Antibody substitutions against an actinomycete helix-turn-helix protein

The target, a helix-turn-helix domain-containing protein from Actinomycetes: MPKRFIQLADVAEILDISAAQAYALVRSGELPAIKVGGRGQWRVETSELEDYIQRMYTETRDFVAKHPFGQTDAEG

The starting antibody Fv: VH: QVQLVQSGAEVKKPGASVKVSCKAFGYTFTKYSIHWVRQAPGQGLEWVGWIIIHIDMINYAQKFQGRVTMTRDTSISTAYMELSRLRSDDTAVYYCARAGILRPALDIWGQGTMVTVSS VL: DIQMTQSPSSVSASVGDRVTIACRASESVNFNFNWYQQRPGKAPQLLIYAADILASGVPSRFSGSGSGTDFTLTINSLQPEDFATYYCQQARFLGSTFGGGTKLEIK

Predicted structure:
């Protein structure tokens, strides 16, 4: 059974994004998280990370369906 | 070429432990996860767990909690699965397989390691 | 754990036939769903990922469909090399489960 909560650094590694990007996700509320202790260290529940991953798959699938064959990926 | 090469077949007695190795070639080992999947003779596939190599994060199937340990050594690009307190129904071929972390499709499989548990 | 119910458990078919294999998840897995082919004595090989995307090198006679809980693998114009066992897999981040398998045999 995985840990119920993981650190923001782990989120950044799992998603292959920068620490700043991971912070932005939790700060904006896109990735639900909690702050623990008086110093406010971020923790992300692994089920919330799973749900975030599922939402991003759905959004990407919708984007690909809207821009099918022959389209050049201008964003890289 | 991209491949996973596993250690050789093992014969064990009930109550013993077995440790299977899985060495990665031809790709950046730390950018992926390794999954372990077993298959008893004549049976289907059974997921044992995964390890995210870079962060050493582990997830075991509930059935194996307390008996399985997954580790890795990034210096030699090798993952390990150890199963303890073996019993006869642990007799199976054990596979390692590579997956992307976000999209866990098992795209590269090892050749399998037969583990036989008999008295 | 998410239960994966695969049907049928076996099917007999002839070269040139169209075969459909179904898989149902006990709860939604969105598009985190894969199909594998396993020939006797060999390791499984990835056939389809993300429900409907063919893995590299997989012939176009294979197709996948579905999302959520109900998924289908279709083989159009069955070839001799397609006689194998097929497994579905739900592959969410927190854990994975295989279906029981479907053995495709030559009639």
């Amino acid at each position: 059974m995985p840990k119920r909560f993981i650190q923001l650094a782990d989120v950044a590694e799992i998603l292959d994004i920068s620490a700043a990007q991971a912070y932005a996700l939790v700060r904006s509320g896109e990735l639900p998280a909690i702050k623990v202790g008086g110093r406010g260290q971020w923790r992300v529940e692994t089920s919330e990370l799973e749900d975030y991953i599922q939402r991003m798959y759905t959004e990407t699938r919708d984007f690909v369906a809207k821009h099918p064959f022959g389209q050049t990926d201008a964003e890289g | 070429q991209v491949q996973l090469v596993q250690s050789g077949a093992e014969v064990k007695k009930p109550g013993a432990s077995v440790k299977v190795s899985c060495k990665a070639f031809g790709y950046t080992f730390t950018k992926y996860s390794i999954h372990w999947v077993r298959q008893a003779p004549g049976q289907g596939l059974e997921w044992v767990g995964w390890i995210i190599i870079h962060i050493d994060m582990i997830n075991y199937a509930q059935k194996f909690q307390g008996r399985v340990t997954m580790t890795r050594d990034t210096s030699i690009s090798t993952a390990y699965m150890e199963l303890s307190r073996l019993r006869s129904d642990d007799t199976a071929v054990y596979y390692c397989a590579r997956a992307g972390i976000l999209r866990p499709a098992l795209d590269i499989w090892g050749q399998g390691t037969m583990v036989t548990v008999s008295s | 754990d998410i239960q994966m119910t695969q049907s049928p458990s076996s099917v007999s078919a002839s070269v040139g036939d169209r075969v459909t294999i179904a898989c149902r998840a006990s709860e939604s897995v969105n598009f985190n769903f894969n199909w594998y082919q396993q020939r006797p004595g060999k390791a499984p090989q990835l056939l389809i990922y993300a429900a409907d995307i063919l893995a590299s090198g997989v012939p176009s006679r294979f197709s996948g469909s579905g999302s959520g809980t109900d998924f289908t693998l279709t083989i159009n114009s069955l070839q001799p090399e397609d006689f194998a066992t097929y497994y579905c897999q739900q592959a969410r981040f927190l854990g994975s489960t295989f279906g029981g398998g479907t053995k495709l045999e030559i009639k």

The site is largely helical, with Glu13, Ile14 and Leu15 in one segment and the stretch from Thr46 to Arg61 in another, joined by loop residues near the N-terminus. Antibody residues carry H: for the heavy chain or L: for the light, and target residues have no prefix. Numbering is sequential along each chain.

All structures and outcomes here are computed predictions, and none has been checked by experiment. Each variant is made from the running best, initially the starting Fv, and compared with it.

1. Problem: What does H:L102K do in CDR-H3? Solution: It is predicted to be harmless, without a gain, and is not kept. H:Leu102 rests against Ile14, Leu15 and Ile53, and its backbone hydrogen-bonds to Tyr57. Lysine retains only Leu15 but adds a hydrogen bond to that residue's backbone, which may offset the losses.

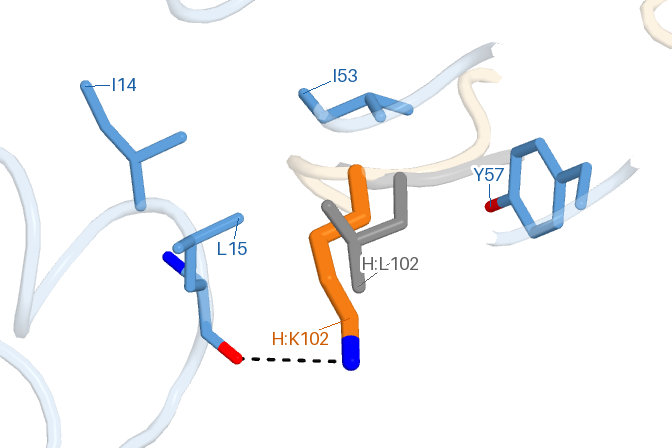
H:L102K beside Ile14, Leu15, Ile53 and Tyr57, with the old side chain gray, the new one orange and target residues blue. The close-ups each come from a single predicted structure, whose polar contacts are dashed; the text counts only contacts that most of the models share.

2. Problem: How does H:P104R fare in the same loop? Solution: Predicted affinity falls, so proline stays. H:Pro104 has no persistent contact with the target, and the arginine variant cannot be placed reliably. Proline may shape the loop, or arginine may be too large, but the contacts cannot say.

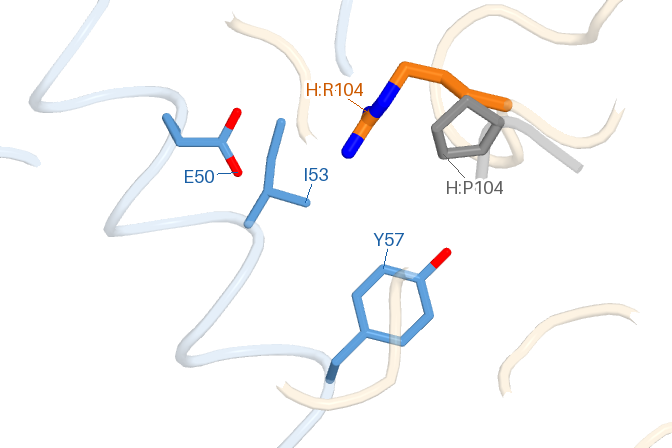
H:P104R with target residues Glu50, Ile53 and Tyr57.

3. Problem: What follows from L:R92M in CDR-L3? Solution: Predicted affinity holds level, and the running best stands. L:Arg92 lies against Glu50 and forms a salt bridge with it. Methionine gives up the charge pairing but touches both Glu50 and Gln54, suggesting that the bridge is dispensable.

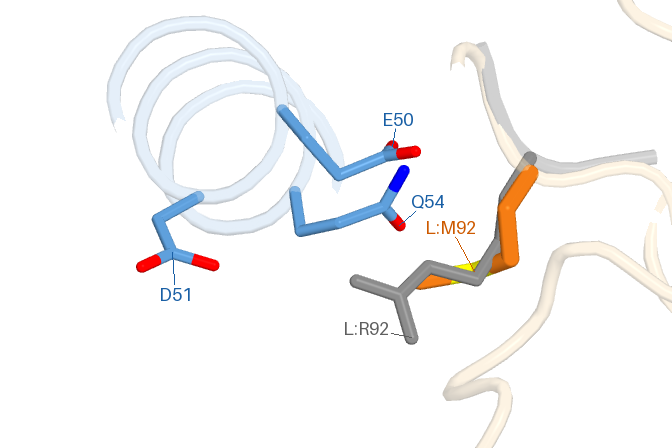
L:R92M with Glu50, Asp51 and Gln54.

4. Problem: What happens with H:L102I in CDR-H3? Solution: The variant is about as likely to bind, by the model, and leucine stays. Isoleucine preserves the packing on Ile14 and Ile53 and the backbone bond to Tyr57. It loses Leu15, while neighbouring H:Arg103 gains a hydrogen bond to Tyr57. Either greasy isomer seems to suit this patch.

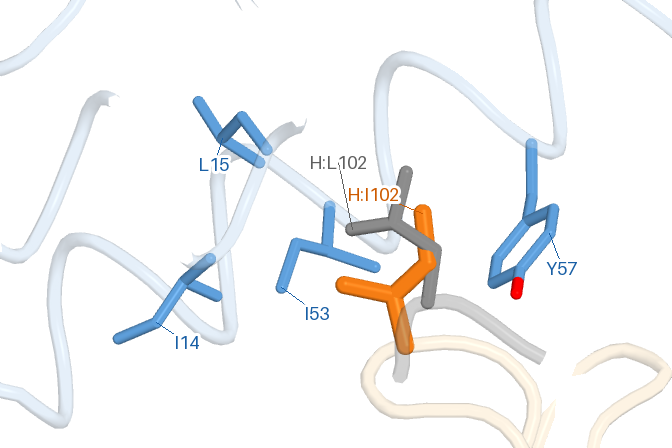
H:L102I with Ile14, Leu15, Ile53 and Tyr57.

5. Problem: What is the effect of L:F93P in CDR-L3? Solution: It is predicted to be harmful and is dropped. L:Phe93 lays its ring against Ile14, Leu49 and Ile53, and its backbone hydrogen-bonds to Glu50. With proline, the model finds no dependable arrangement. Proline lacks both the aromatic ring and a backbone NH, and it constrains the loop, so several causes are plausible.

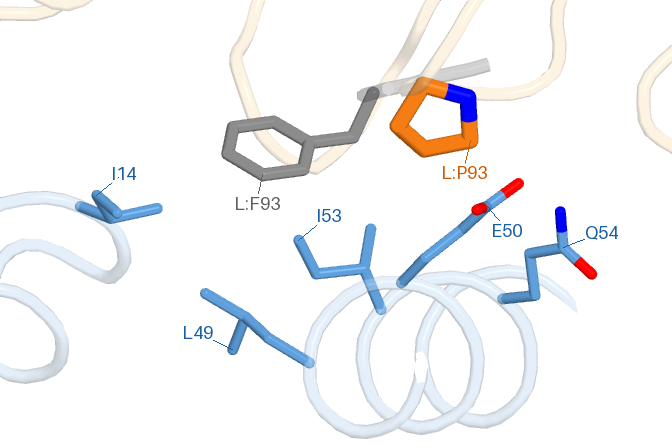
L:F93P with Ile14, Leu49, Glu50, Ile53 and Gln54.

6. Problem: How does L:R92S in CDR-L3 compare? Solution: Predicted affinity is about unchanged, so arginine remains. Serine only grazes Glu50, leaving no salt bridge. L:Phe93 also loses Ile53, and L:Leu94 its backbone bond to Glu50. The heavy chain may compensate, as H:Met57 reaches Ile14 and H:Asn59 touches Met1 and hydrogen-bonds to its backbone.

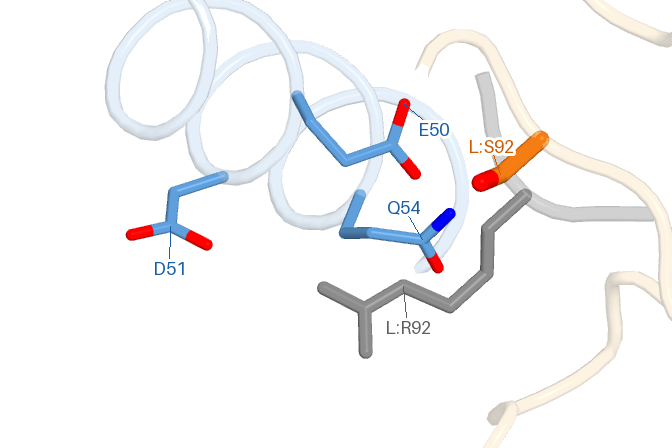
L:R92S with Glu50, Asp51 and Gln54.

7. Problem: What comes of L:F93L in CDR-L3? Solution: The substitution is predicted to be harmless but is not carried forward. Leucine keeps Leu49 and the backbone bond to Glu50 while giving up Ile14 and Ile53. H:Met57 picks up Ile14, and L:Arg92 loses its salt bridge. Set beside proline, this suggests that the backbone here matters more than an aromatic ring.

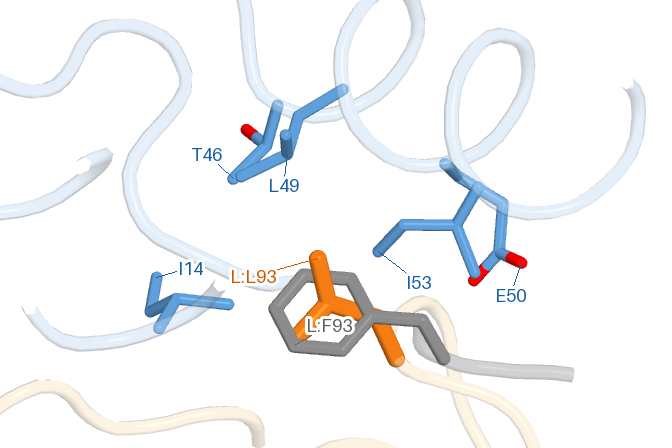
L:F93L with Ile14, Thr46, Leu49, Glu50 and Ile53.

8. Problem: What does L:D52Q do in CDR-L2? Solution: Binding is no more or less likely, by the model, and aspartate stays. Neither side chain engages the target consistently in this background, which may be why removing the charge makes little difference.

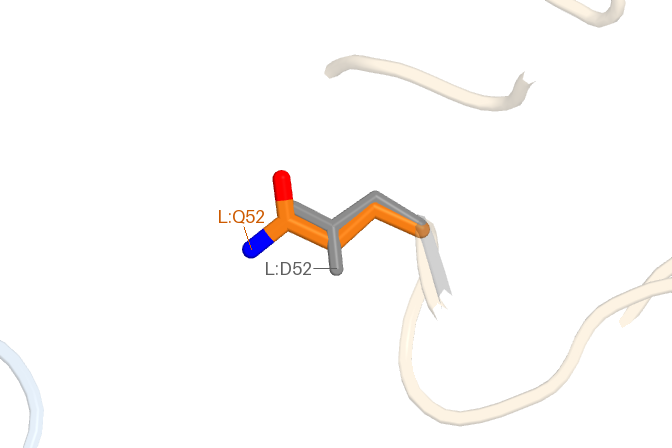
L:D52Q, with the old binder laid onto the new pose and no target residue near enough to draw.

9. Problem: How does L:N32Y fare in CDR-L1? Solution: This variant is less likely to bind, by the model, and is set aside. L:Asn32 hydrogen-bonds to Gln54, whereas the tyrosine variant yields no trustworthy pose. A bulky ring may be unable to replace a short amide here.

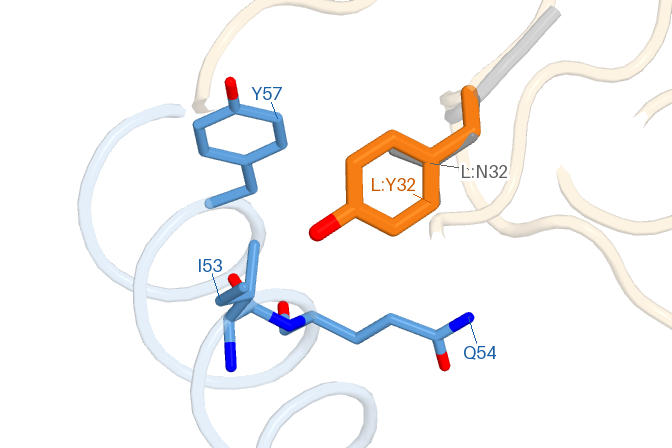
L:N32Y with Ile53, Gln54 and Tyr57.

10. Problem: What follows from H:H54K in CDR-H2? Solution: Predicted affinity rises, and this becomes the running best. H:His54 touches Glu13 and hydrogen-bonds to it. Lysine maintains the packing and forms a salt bridge. Histidine is mostly uncharged at neutral pH, so a full positive charge probably complements the carboxylate better.

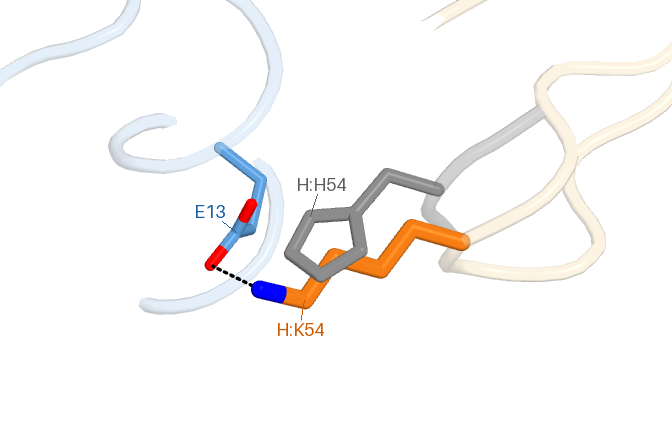
H:H54K with Glu13.

11. Problem: What is the effect of L:F33L in CDR-L1? Solution: It is predicted to be helpful and joins H:H54K in the running best. Neither phenylalanine nor leucine makes lasting contact with the target, so the contacts do not explain the gain. An indirect effect on the loop's shape is possible.

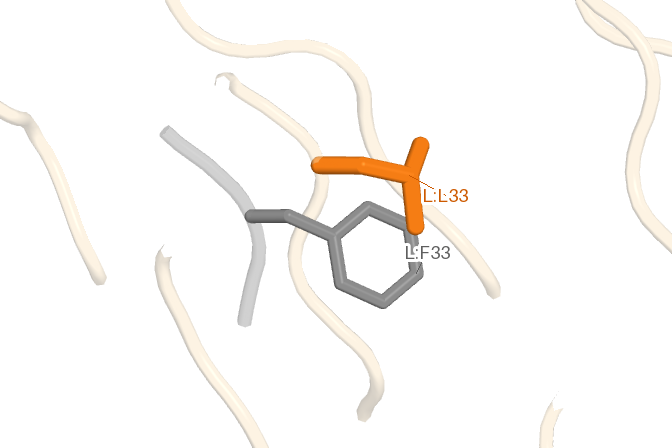
L:F33L, with no target residue near enough to draw.

12. Problem: What happens with L:N32K in CDR-L1? Solution: Predicted affinity falls sharply, and asparagine is retained. The amide hydrogen-bonds to Gln54, but with lysine the complex is too uncertain to describe. Since tyrosine also does badly, the position seems to need a compact polar side chain.

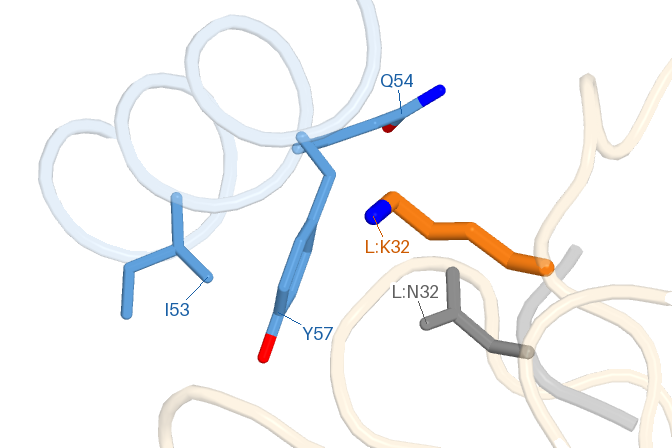
L:N32K with Ile53, Gln54 and Tyr57.

13. Problem: What does H:L102K do in CDR-H3 of the present running best? Solution: The variant is more likely to bind, by the model, and is carried forward. Here leucine touches Ile14, Leu15 and Ile53 but has no backbone bond to Tyr57 to lose. Lysine lies along Leu15, Ile53 and Tyr57 and hydrogen-bonds to the Leu15 backbone, while H:Ile52 takes up Ile14. This fuller packing may explain why a substitution that is neutral in variant 1 helps in another background.

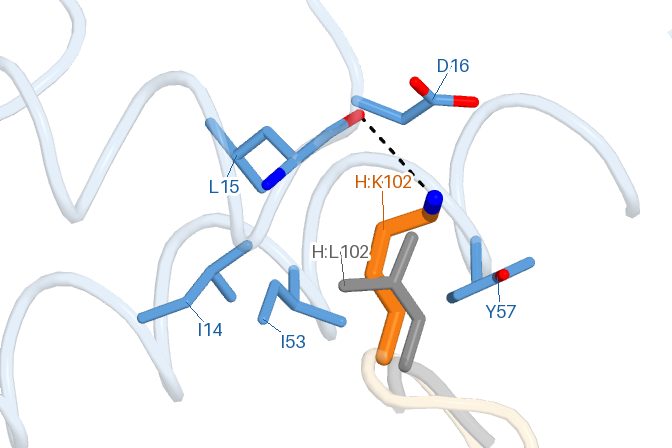
H:L102K with Ile14, Leu15, Asp16, Ile53 and Tyr57.

14. Problem: How does L:G95T in CDR-L3 compare? Solution: Predicted affinity rises, and threonine enters the running best. Glycine has no stable target contact, and threonine merely brushes Glu50. Elsewhere, H:Met57 gains Arg4 and Ile14, the H:Ile58 backbone hydrogen-bonds to Arg4, and H:Asn59 releases Met1 and Pro2. Threonine may stiffen the loop and shift how the heavy chain meets the target.

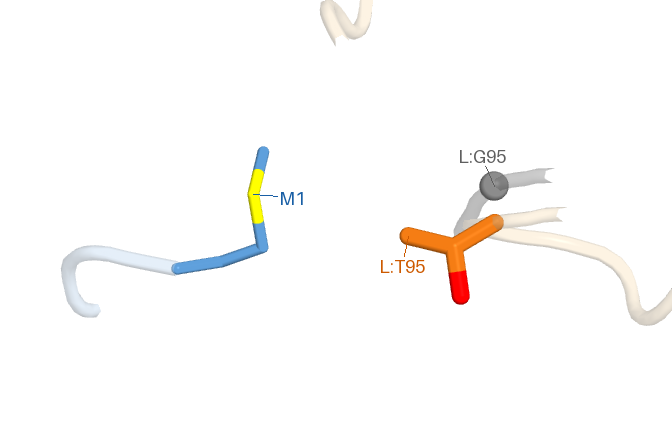
L:G95T with Met1.

15. Problem: What comes of H:R103E in CDR-H3? Solution: The charge reversal is predicted to be harmful and is not kept. Glutamate touches Tyr57 as arginine does, but H:Lys102 loses Tyr57 and L:Arg92 loses Gln54. A negative charge may unsettle the nearby packing at an already acidic site.

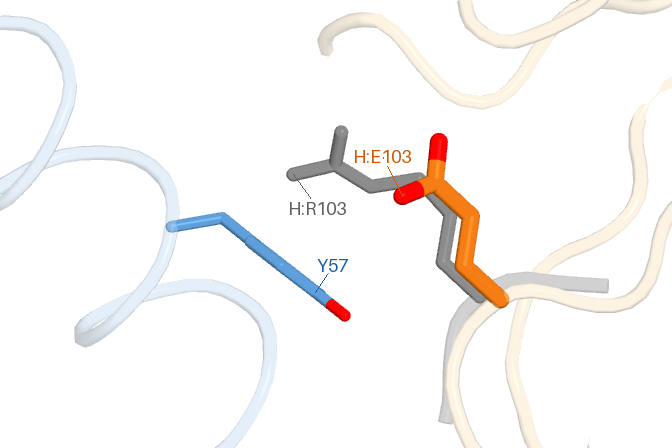
H:R103E with Tyr57.

16. Problem: How does H:I55R fare in CDR-H2? Solution: It makes the antibody far less likely to bind, by the model, so isoleucine stays. H:Ile55 sits against Asp10, Glu13 and Ile14. Arginine touches Ala9 and Glu13 and forms a salt bridge with Asp10 but leaves Ile14, while H:Met57 trades Arg4 for Asp10. The new charge pair apparently cannot repay the lost packing.

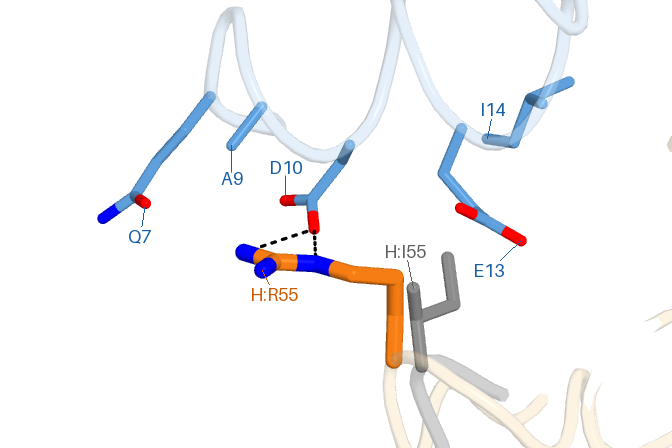
H:I55R with Gln7, Ala9, Asp10, Glu13 and Ile14.

The best design overall is variant 14, carrying H:H54K + H:L102K + L:F33L + L:G95T. Its predicted affinity is far above that of the start, and its interface is modelled with confidence.

Its sequence: VH: QVQLVQSGAEVKKPGASVKVSCKAFGYTFTKYSIHWVRQAPGQGLEWVGWIIIKIDMINYAQKFQGRVTMTRDTSISTAYMELSRLRSDDTAVYYCARAGIKRPALDIWGQGTMVTVSS VL: DIQMTQSPSSVSASVGDRVTIACRASESVNFNLNWYQQRPGKAPQLLIYAADILASGVPSRFSGSGSGTDFTLTINSLQPEDFATYYCQQARFLTSTFGGGTKLEIK

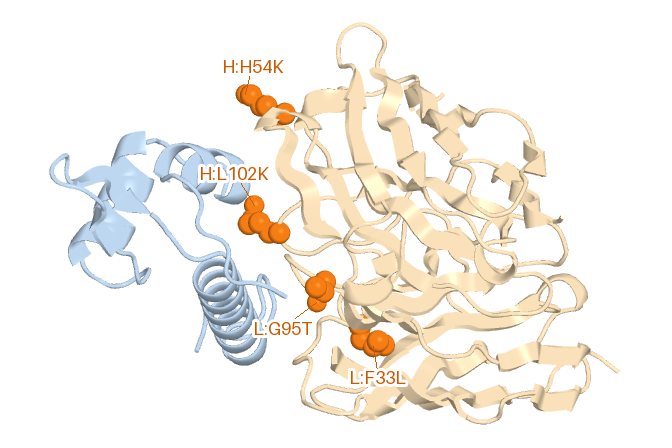
The whole final complex, with the target pale blue, the binder pale orange and side chains that differ from the start as orange spheres.

What does this target want from a binder? The predictions favor hydrophobic cover for Ile14, Leu15, Leu49 and Ile53, with polar partners around it. In the best design H:Ile52, H:Ile55, H:Met57, H:Ile101 and L:Phe93 converge on Ile14, although leucine is tolerated at L:93. They favor lysine at H:54 to pair with Glu13 and, in the later background, at H:102 to lie along Leu15, Ile53 and Tyr57, with H:Arg103 beside it.

On the light chain, they favor the small amide of L:Asn32 facing Gln54 and a CDR-L3 backbone able to hydrogen-bond to Glu50. L:Leu33 and L:Thr95 seem to help indirectly, and L:92 accepts methionine or serine in the starting background. L:Asp52 forms a salt bridge with Arg61 in the best design, so its earlier tolerance may not carry over. The predictions argue against proline at L:93, tyrosine or lysine at L:32, glutamate at H:103, and arginine at H:104 or H:55, even though the latter offers a salt bridge.